# Mutational analysis of a minibinder against an AB hydrolase-1 domain-containing protein

The target was an AB hydrolase-1 domain-containing protein, possibly a single domain of it, with the sequence: MPYLKLRDEAELYYKDWGNPEGAIVTFSHGWPLSSDNWENQMMYLADHGFRVIAHDRRGHGRSTQTWHGNNMDTFVDDLEELFAHLKVKNAVMVGHSHGGGEVTHYLGKHGTSRFKKAVLVGAVPP

The starting design was a 75-residue minibinder: QSPDDEILDEWLRRPSKVIPPPDASVERLRDDEVLIDEELGITYWRRDGILFARIGASTFRLEIRYGAYVLTALN

Here is the predicted structure of the unmutated complex.
Amino acid sequence: MPYLKLRDEAELYYKDWGNPEGAIVTFSHGWPLSSDNWENQMMYLADHGFRVIAHDRRGHGRSTQTWHGNNMDTFVDDLEELFAHLKVKNAVMVGHSHGGGEVTHYLGKHGTSRFKKAVLVGAVPP
Amino acid sequence: QSPDDEILDEWLRRPSKVIPPPDASVERLRDDEVLIDEELGITYWRRDGILFARIGASTFRLEIRYGAYVLTALN
């Protein structure tokens, strides 16, 4: 199961599925969900040649619960570490509900150097 | 439009229950109107019939497709 050890020793669980050379789509889940909620969507895109990446936000799913850092600044810095590790570029960033807030906060703090598009959705995809 | 963009549009159109965008007022913006969502840090506006958004230092073209906001980065 792939984990990334972050700067503060927390472990971030992630999925990296599909074509390693494909166009990249990343997924940010809503509260109190996890990357598992994206699996049907990820399988569809992977079957169509994309590389699809989803993480469990700090304090959620299989990722480490920490005493500190449960705020948007920390969440998006975690994402920047993950995206650097996975070499995310020219990608599409998808967020649902609270994950939409994570996407907008990420883009506000880290800019658009890795992402050409973002998609904000209000409901949990089937 | 690239083949990847066509696949993404079809993926977005599939029958997942996409509930309305976070702020329906964005869809109703008239030309030269501005809407500021201070909690999310997004500024929306319409010019010449086209929706735009600013997040931080970045500007996006905004489209509303199948109930989702699709933001395309502008350089």

In the starting model, binder helix 1 lay against a largely hydrophobic patch, with its Trp11 among target Phe27, Gln41, Tyr44, Leu45 and Val94. Binder strand 5 paired with the target backbone at Lys116, Ala118 and Leu120, while side chains from binder strands 2 to 4 covered target Thr104, Leu107 and Thr112.

All structures and binding effects here came from computation, not experiment. Each variant was made from, and compared with, the best design so far, called the parent. Mutations always refer to the binder.

(1) Val18Ala had a neutral predicted effect on binding. In helix 1, valine had only grazed target Gly122 and Ala123. The smaller alanine rested against target His96 and hydrogen-bonded to it through the backbone, while the salt bridge from binder Asp5 to target Lys117 disappeared. These changes may have offset each other, or each may have mattered little. The parent was kept.

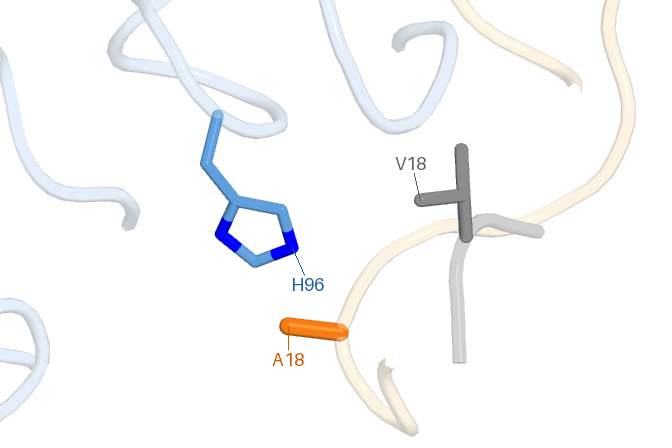
Val18Ala beside target His96, with the old binder overlaid on the new pose, the old side chain gray, the new one orange and the target residue blue. Throughout, dashed lines are the polar contacts of just the one model drawn; the text follows the consensus of the predictions, so the two can differ.

(2) Glu10His, compared with the parent, produced about equivalent predicted binding. Glutamate at this helix 1 position scarcely reached target Tyr44, whereas histidine lay against it and formed a hydrogen bond. An imidazole ring suits both roles, but the added interactions brought no evident advantage, and the mutation was not retained.

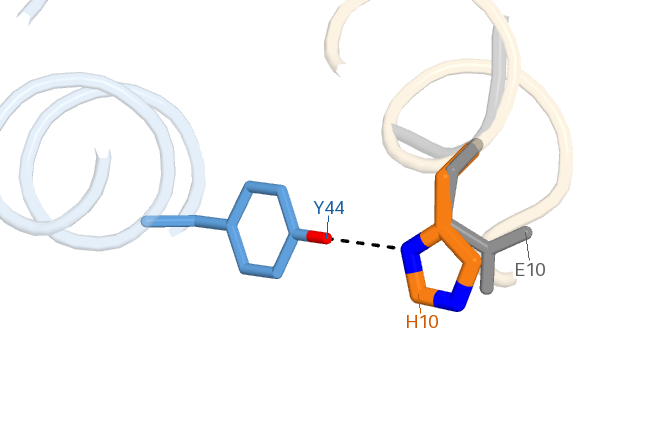
Glu10His beside target Tyr44.

(3) For Leu40Ile, the computed verdict was a comparable binder. This loop leucine had made marginal contact with target Gly101 and Thr104. With isoleucine, a backbone hydrogen bond to Thr104 appeared. The two side chains are isomers of similar hydrophobicity, which probably limited the effect. The parent stayed in place.

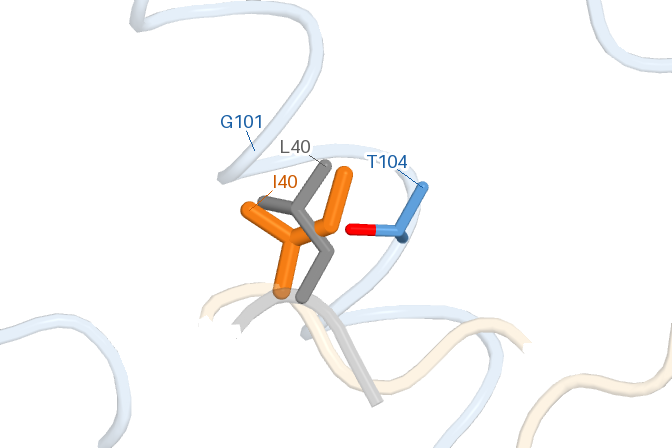
Leu40Ile with target Gly101 and Thr104.

(4) Val70Ala was predicted to be unfavorable for binding. Valine in strand 5 had brushed target Ala118 and Val119, and alanine brushed only Ala118. So small a change in contact hardly explained the result, especially as binder Val18 gained contact with target His96. One possibility is that β-branched valine supported the pairing strand better than alanine, which favors helices. Valine was kept.

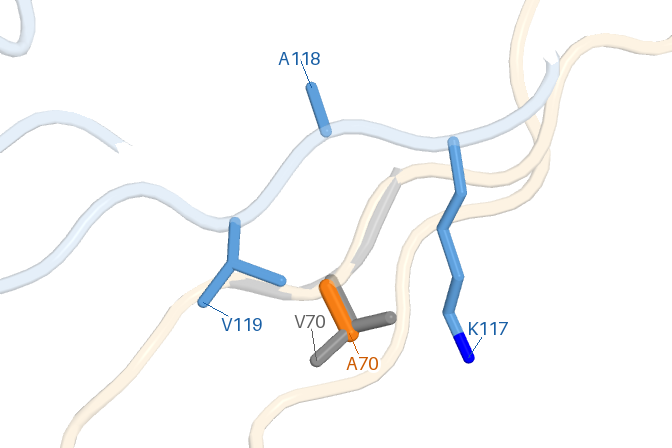
Val70Ala with target Lys117, Ala118 and Val119.

(5) Asp4Asn gave much the same modelled binding as the parent. Both side chains lay against target Phe50 from helix 1. Exchanging a carboxylate for an amide removes charge while preserving shape, so the charge appeared unimportant here. The mutation was not carried forward.

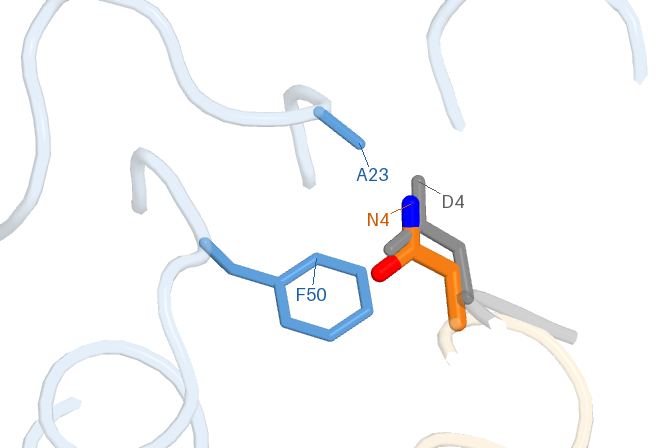
Asp4Asn with target Ala23 and Phe50.

(6) The Leu40Phe variant was predicted to be an equivalent binder. Where leucine had skimmed the surface, phenylalanine settled against target Gly100 and Gly101, with a backbone hydrogen bond to target Thr104. Glycines leave backbone exposed for a flat ring to cover, yet this extra coverage brought no clear gain. The parent was unchanged.

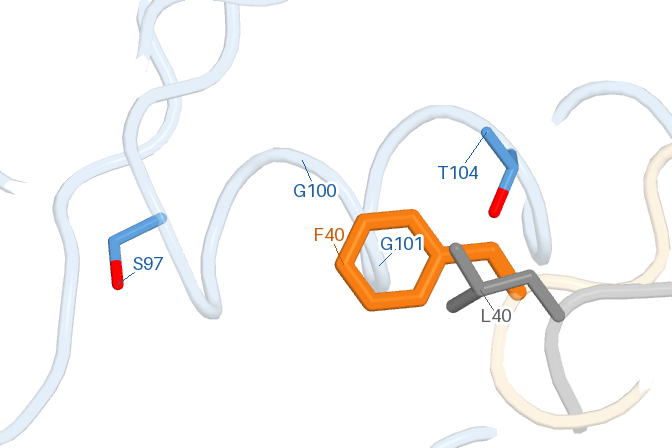
Leu40Phe with target Ser97, Gly100, Gly101 and Thr104.

(7) Leu40Glu + Ile42Ala + Val70Thr had a strongly unfavorable predicted effect on binding. Glu40, like leucine, made only glancing contact with target Gly101 and Thr104. In strand 2, Ala42 lost the contact that isoleucine had made with target Thr104, while Thr70 came to rest against target Lys117. Removing hydrophobic bulk at position 42 and adding a charge nearby were plausible causes, but the mutations were not tested separately. The variant was discarded.

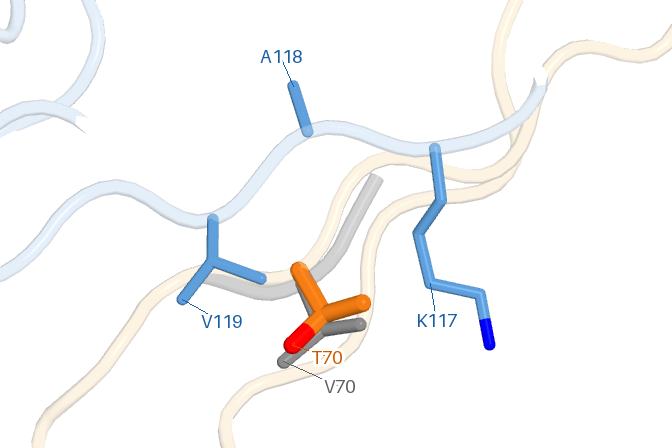
Val70Thr with target Lys117, Ala118 and Val119.

(8) Ser16Ala + Ser58Phe + Ala73His produced looser predicted binding than the parent. Ala16 in helix 1 gave up serine's contact with target Pro126, while Phe58 in strand 4 made fuller contact with target Gly111 and Thr112. His73 in strand 5 added a hydrogen bond to Thr112 and kept its backbone bond to target Lys116, but no longer packed against that lysine. Target Lys117 traded its salt bridge with binder Asp5 for a hydrogen bond with binder Thr72. Histidine may have fitted poorly in alanine's place, although no single cause was established. The parent was retained.

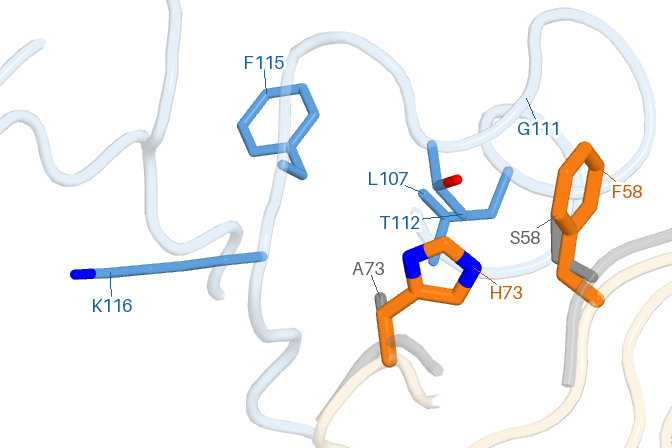
Ala73His and Ser58Phe with target Leu107, Gly111, Thr112, Phe115 and Lys116.

(9) For Trp11Phe + Arg14Leu + Ile64Pro, the computed verdict was an impaired binder. Phe11 kept most of tryptophan's neighbors but fell short of target Val94, and Leu14 lay against target Tyr44 as arginine had. Packing was also lost between binder Leu8 and target Leu45, and between binder Tyr69 and target Leu120. Position 64 had no persistent target contact in either form, but proline lacks an amide hydrogen and could have disturbed strand 4. This or the smaller ring might have been responsible, and none of the mutations was kept.

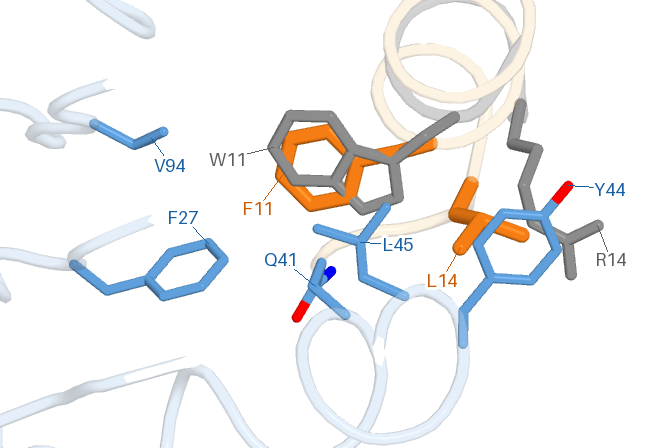
Trp11Phe and Arg14Leu with target Phe27, Gln41, Tyr44, Leu45 and Val94.

(10) Phe60Glu was predicted to be highly unfavorable for binding. From strand 4, phenylalanine had covered target Leu107 and Thr112, whereas glutamate left the leucine and hardly reached the threonine. Binder Ala73 also stopped packing against target Lys116, and target Lys117 again switched from binder Asp5 to a hydrogen bond with binder Thr72. A carboxylate is costly to desolvate against a nonpolar surface, so the site probably needed hydrophobic cover. Phenylalanine stayed.

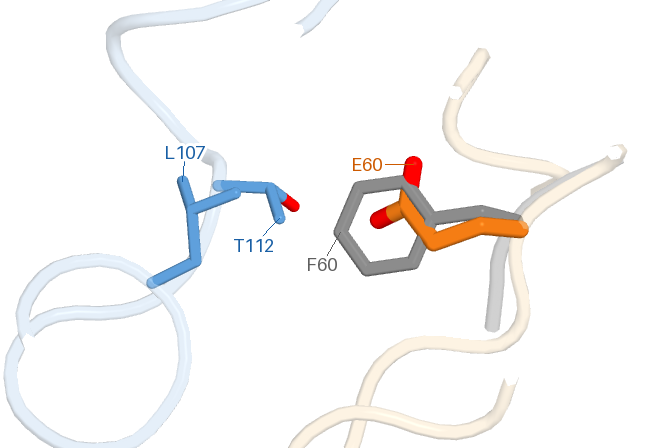
Phe60Glu with target Leu107 and Thr112.

(11) Ile7Val left modelled binding about equal to the parent's. Although a methylene group smaller, valine still reached target His48 and Phe50 from helix 1. The salt bridge from binder Asp5 to target Lys117 was lost without evident penalty, suggesting that it contributed little. The mutation was not adopted.

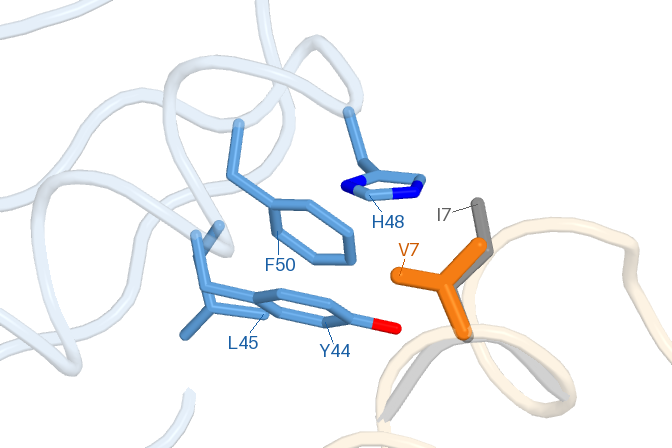
Ile7Val with target Tyr44, Leu45, His48 and Phe50.

(12) The Glu10Phe variant was computed to be a comparable binder. Phenylalanine lay against target Tyr44, which glutamate had only grazed. Binder Trp11 exchanged contact with target Leu45 for target Trp38, binder Thr72 hydrogen-bonded to target Lys117, and binder Tyr69 lost its packing against target Leu120. As with histidine, a ring at position 10 offered no net benefit, and the parent stood.

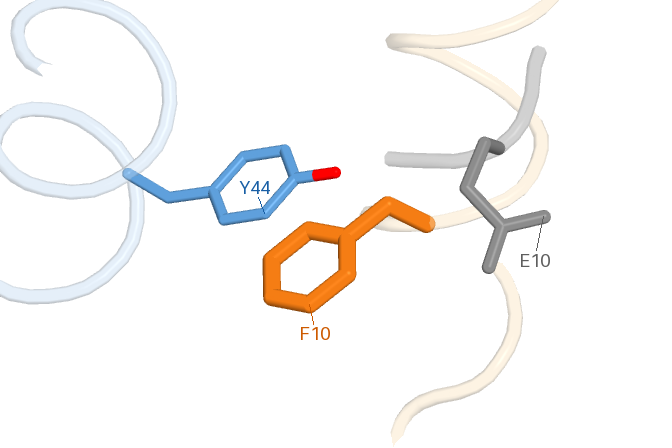
Glu10Phe beside target Tyr44.

(13) Ser58Phe alone had a neutral predicted effect on binding. The ring covered target loop residues Gly111 and Thr112, which serine had scarcely reached. Its tolerance here suggested that the loss in variant 8 arose from Ser16Ala, Ala73His or the combination of mutations. The parent was kept.

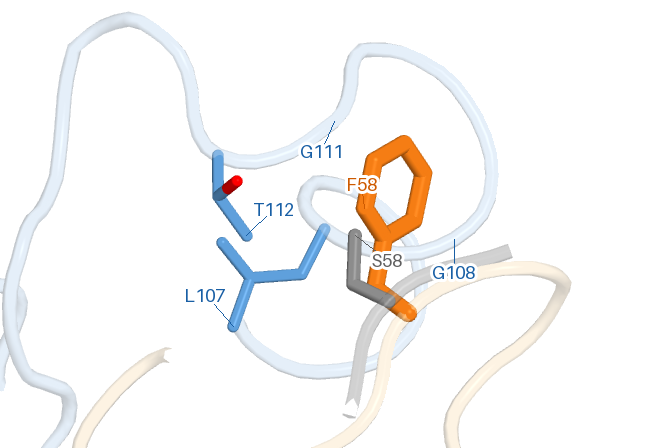
Ser58Phe with target Leu107, Gly108, Gly111 and Thr112.

(14) Thr72Asp, compared with the parent, produced tighter predicted binding. Threonine in strand 5 had simply rested against target Lys117. Aspartate kept that contact and formed a salt bridge, replacing binder Asp5 as the lysine's partner. Elsewhere, binder Glu39 met target Pro125 and binder Leu40 gained contact with target Ala123 and Pro125, while binder Tyr69 lost its packing against target Leu120. A charge pair directly between the paired strands may have secured them better, with possible help from the new loop contacts. This variant became the parent.

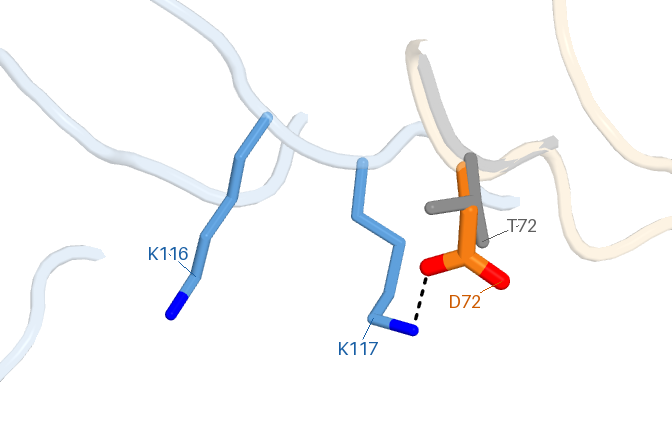
Thr72Asp with target Lys116 and Lys117.

(15) For Leu40Arg, the predicted verdict was an impaired binder. In the new parent, leucine lay against target Ala123, Val124 and Pro125. Arginine left this nonpolar stretch and only brushed target Thr104. Binder Glu39 also lost target Pro125, although binder Tyr69 regained its packing against target Leu120. The charged side chain seemed a poor substitute on so hydrophobic a surface, and leucine was retained.

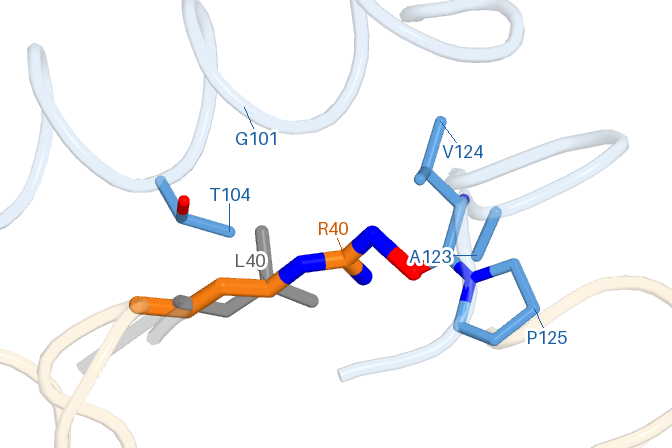
Leu40Arg with target Gly101, Thr104, Ala123, Val124 and Pro125.

(16) Glu39Ala was predicted to be neutral for binding. Alanine in this loop touched target Pro125 as glutamate had, so the contact probably depended on atoms near the backbone and had little need of the carboxylate. The parent was unchanged.

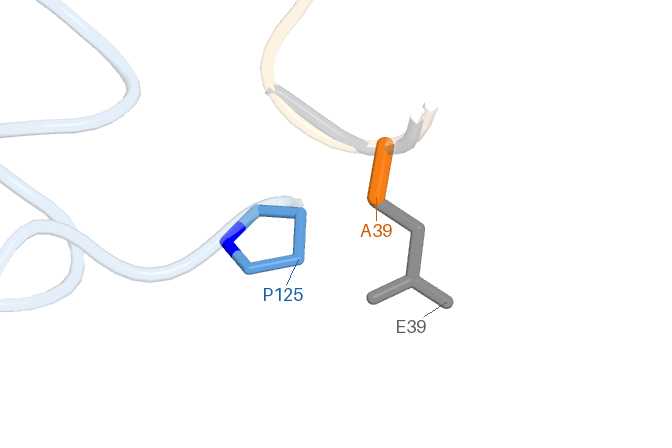
Glu39Ala beside target Pro125.

(17) Val18Ile produced computed binding similar to the parent's. The extra carbon turned a glancing contact with target His96 into a fuller one. Since neither alanine earlier nor isoleucine here made a clear difference, position 18 appeared tolerant of modest changes in size. Valine was kept.

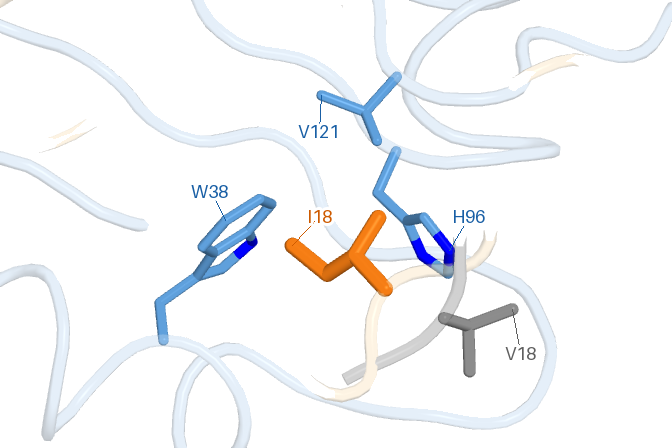
Val18Ile with target Trp38, His96 and Val121.

(18) The Pro15Leu + Ser58Gln + Tyr69His variant was predicted to be an improved binder. Leu15 in helix 1 reached target Gln41, where proline had made no lasting contact. Gln58 lay against target Gly111 and Thr112 and, unlike serine or phenylalanine, hydrogen-bonded to Thr112. His69 preserved the strand 5 backbone bond to target Leu120. Binder Trp11 gained a hydrogen bond to target Gln41 and binder Ile19 met target Val121, while binder Asp72 kept its salt bridge to target Lys117 but lost close packing there. Leucine's preference for helices and glutamine's longer polar reach could both have helped, but no mutation could be credited alone. All three passed into the new parent.

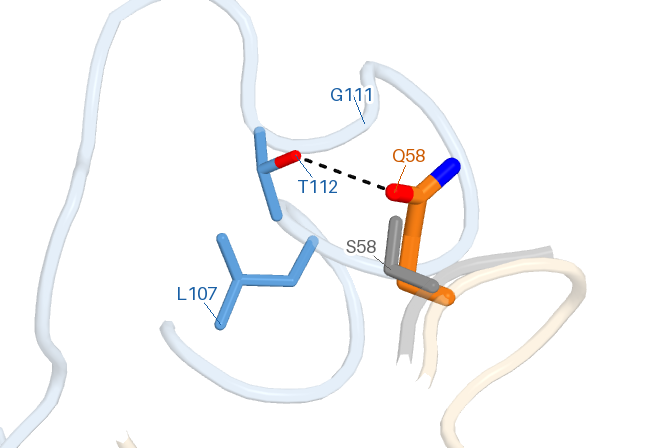
Ser58Gln with target Leu107, Gly111 and Thr112.

(19) Val18Ile + Ile19Met + Pro22Ala had a neutral predicted effect on binding. Val18 had no persistent target contact in this parent, and isoleucine only grazed target Gln41. In the following loop, the longer, flexible Met19 kept isoleucine's contacts with target His96 and Val121 and extended to target Trp38. Ala22 lost proline's faint contact with target Gly122. Together these changes offered no clear advantage, and the parent was retained.

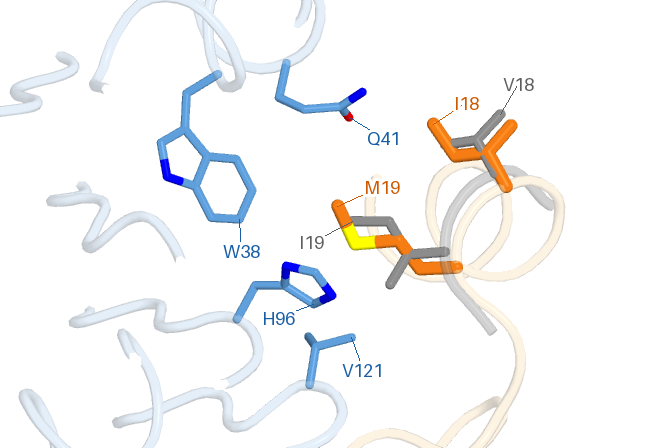
Ile19Met and Val18Ile with target Trp38, Gln41, His96 and Val121.

The best design overall was variant 18, which carried Pro15Leu + Ser58Gln + Tyr69His + Thr72Asp. It was predicted to bind far better than the starting design, and its interface was modelled with confidence.

Its sequence was: QSPDDEILDEWLRRLSKVIPPPDASVERLRDDEVLIDEELGITYWRRDGILFARIGAQTFRLEIRYGAHVLDALN

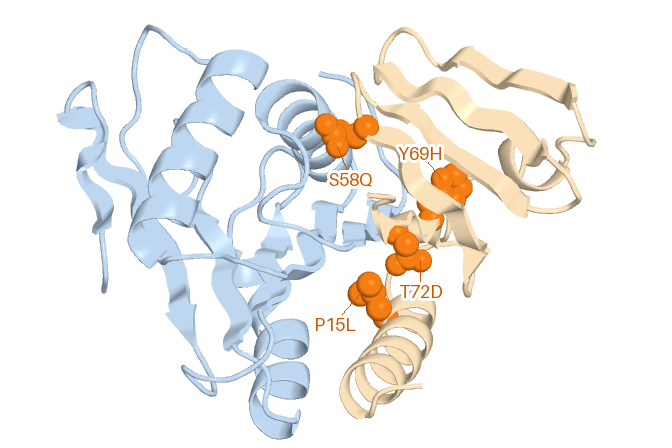
The whole final complex, with the target pale blue, the binder pale orange and the side chains that differ from the start as orange spheres.

Against this target, the predictions favored strand pairing flanked by hydrophobic contacts. Binder residues 69, 71 and 73 bonded to the backbone of target Leu120, Ala118 and Lys116, respectively. An aspartate at binder position 72, opposite target Lys117, gave the only predicted gain traced to a single mutation. Valine was preferred to alanine at binder position 70.

Among the hydrophobic residues, the evidence was strongest for binder Phe60 over target Leu107 and Thr112, followed by a nonpolar residue at binder position 40, near target Ala123 to Pro125. Binder Trp11 in the patch around target Phe27 and Val94, and binder Ile42 against target Thr104, also appeared worth preserving, although they were changed only in combinations. Binder Leu15, Gln58 and His69 were favored as a set, in a model with hydrogen bonds to target Gln41 and Thr112.

The predictions disfavored glutamate at binder position 60 and arginine at 40. With less certainty about the cause, they also disfavored combinations that shrank binder Trp11 or Ile42, put proline in strand 4 or enlarged Ala73. The substitutions tried at binder positions 4, 7, 10, 18 and 39 made little difference, even when they added contacts. Overall, the predictions favored keeping the nonpolar surfaces covered and placing polar groups where the target offered a specific partner.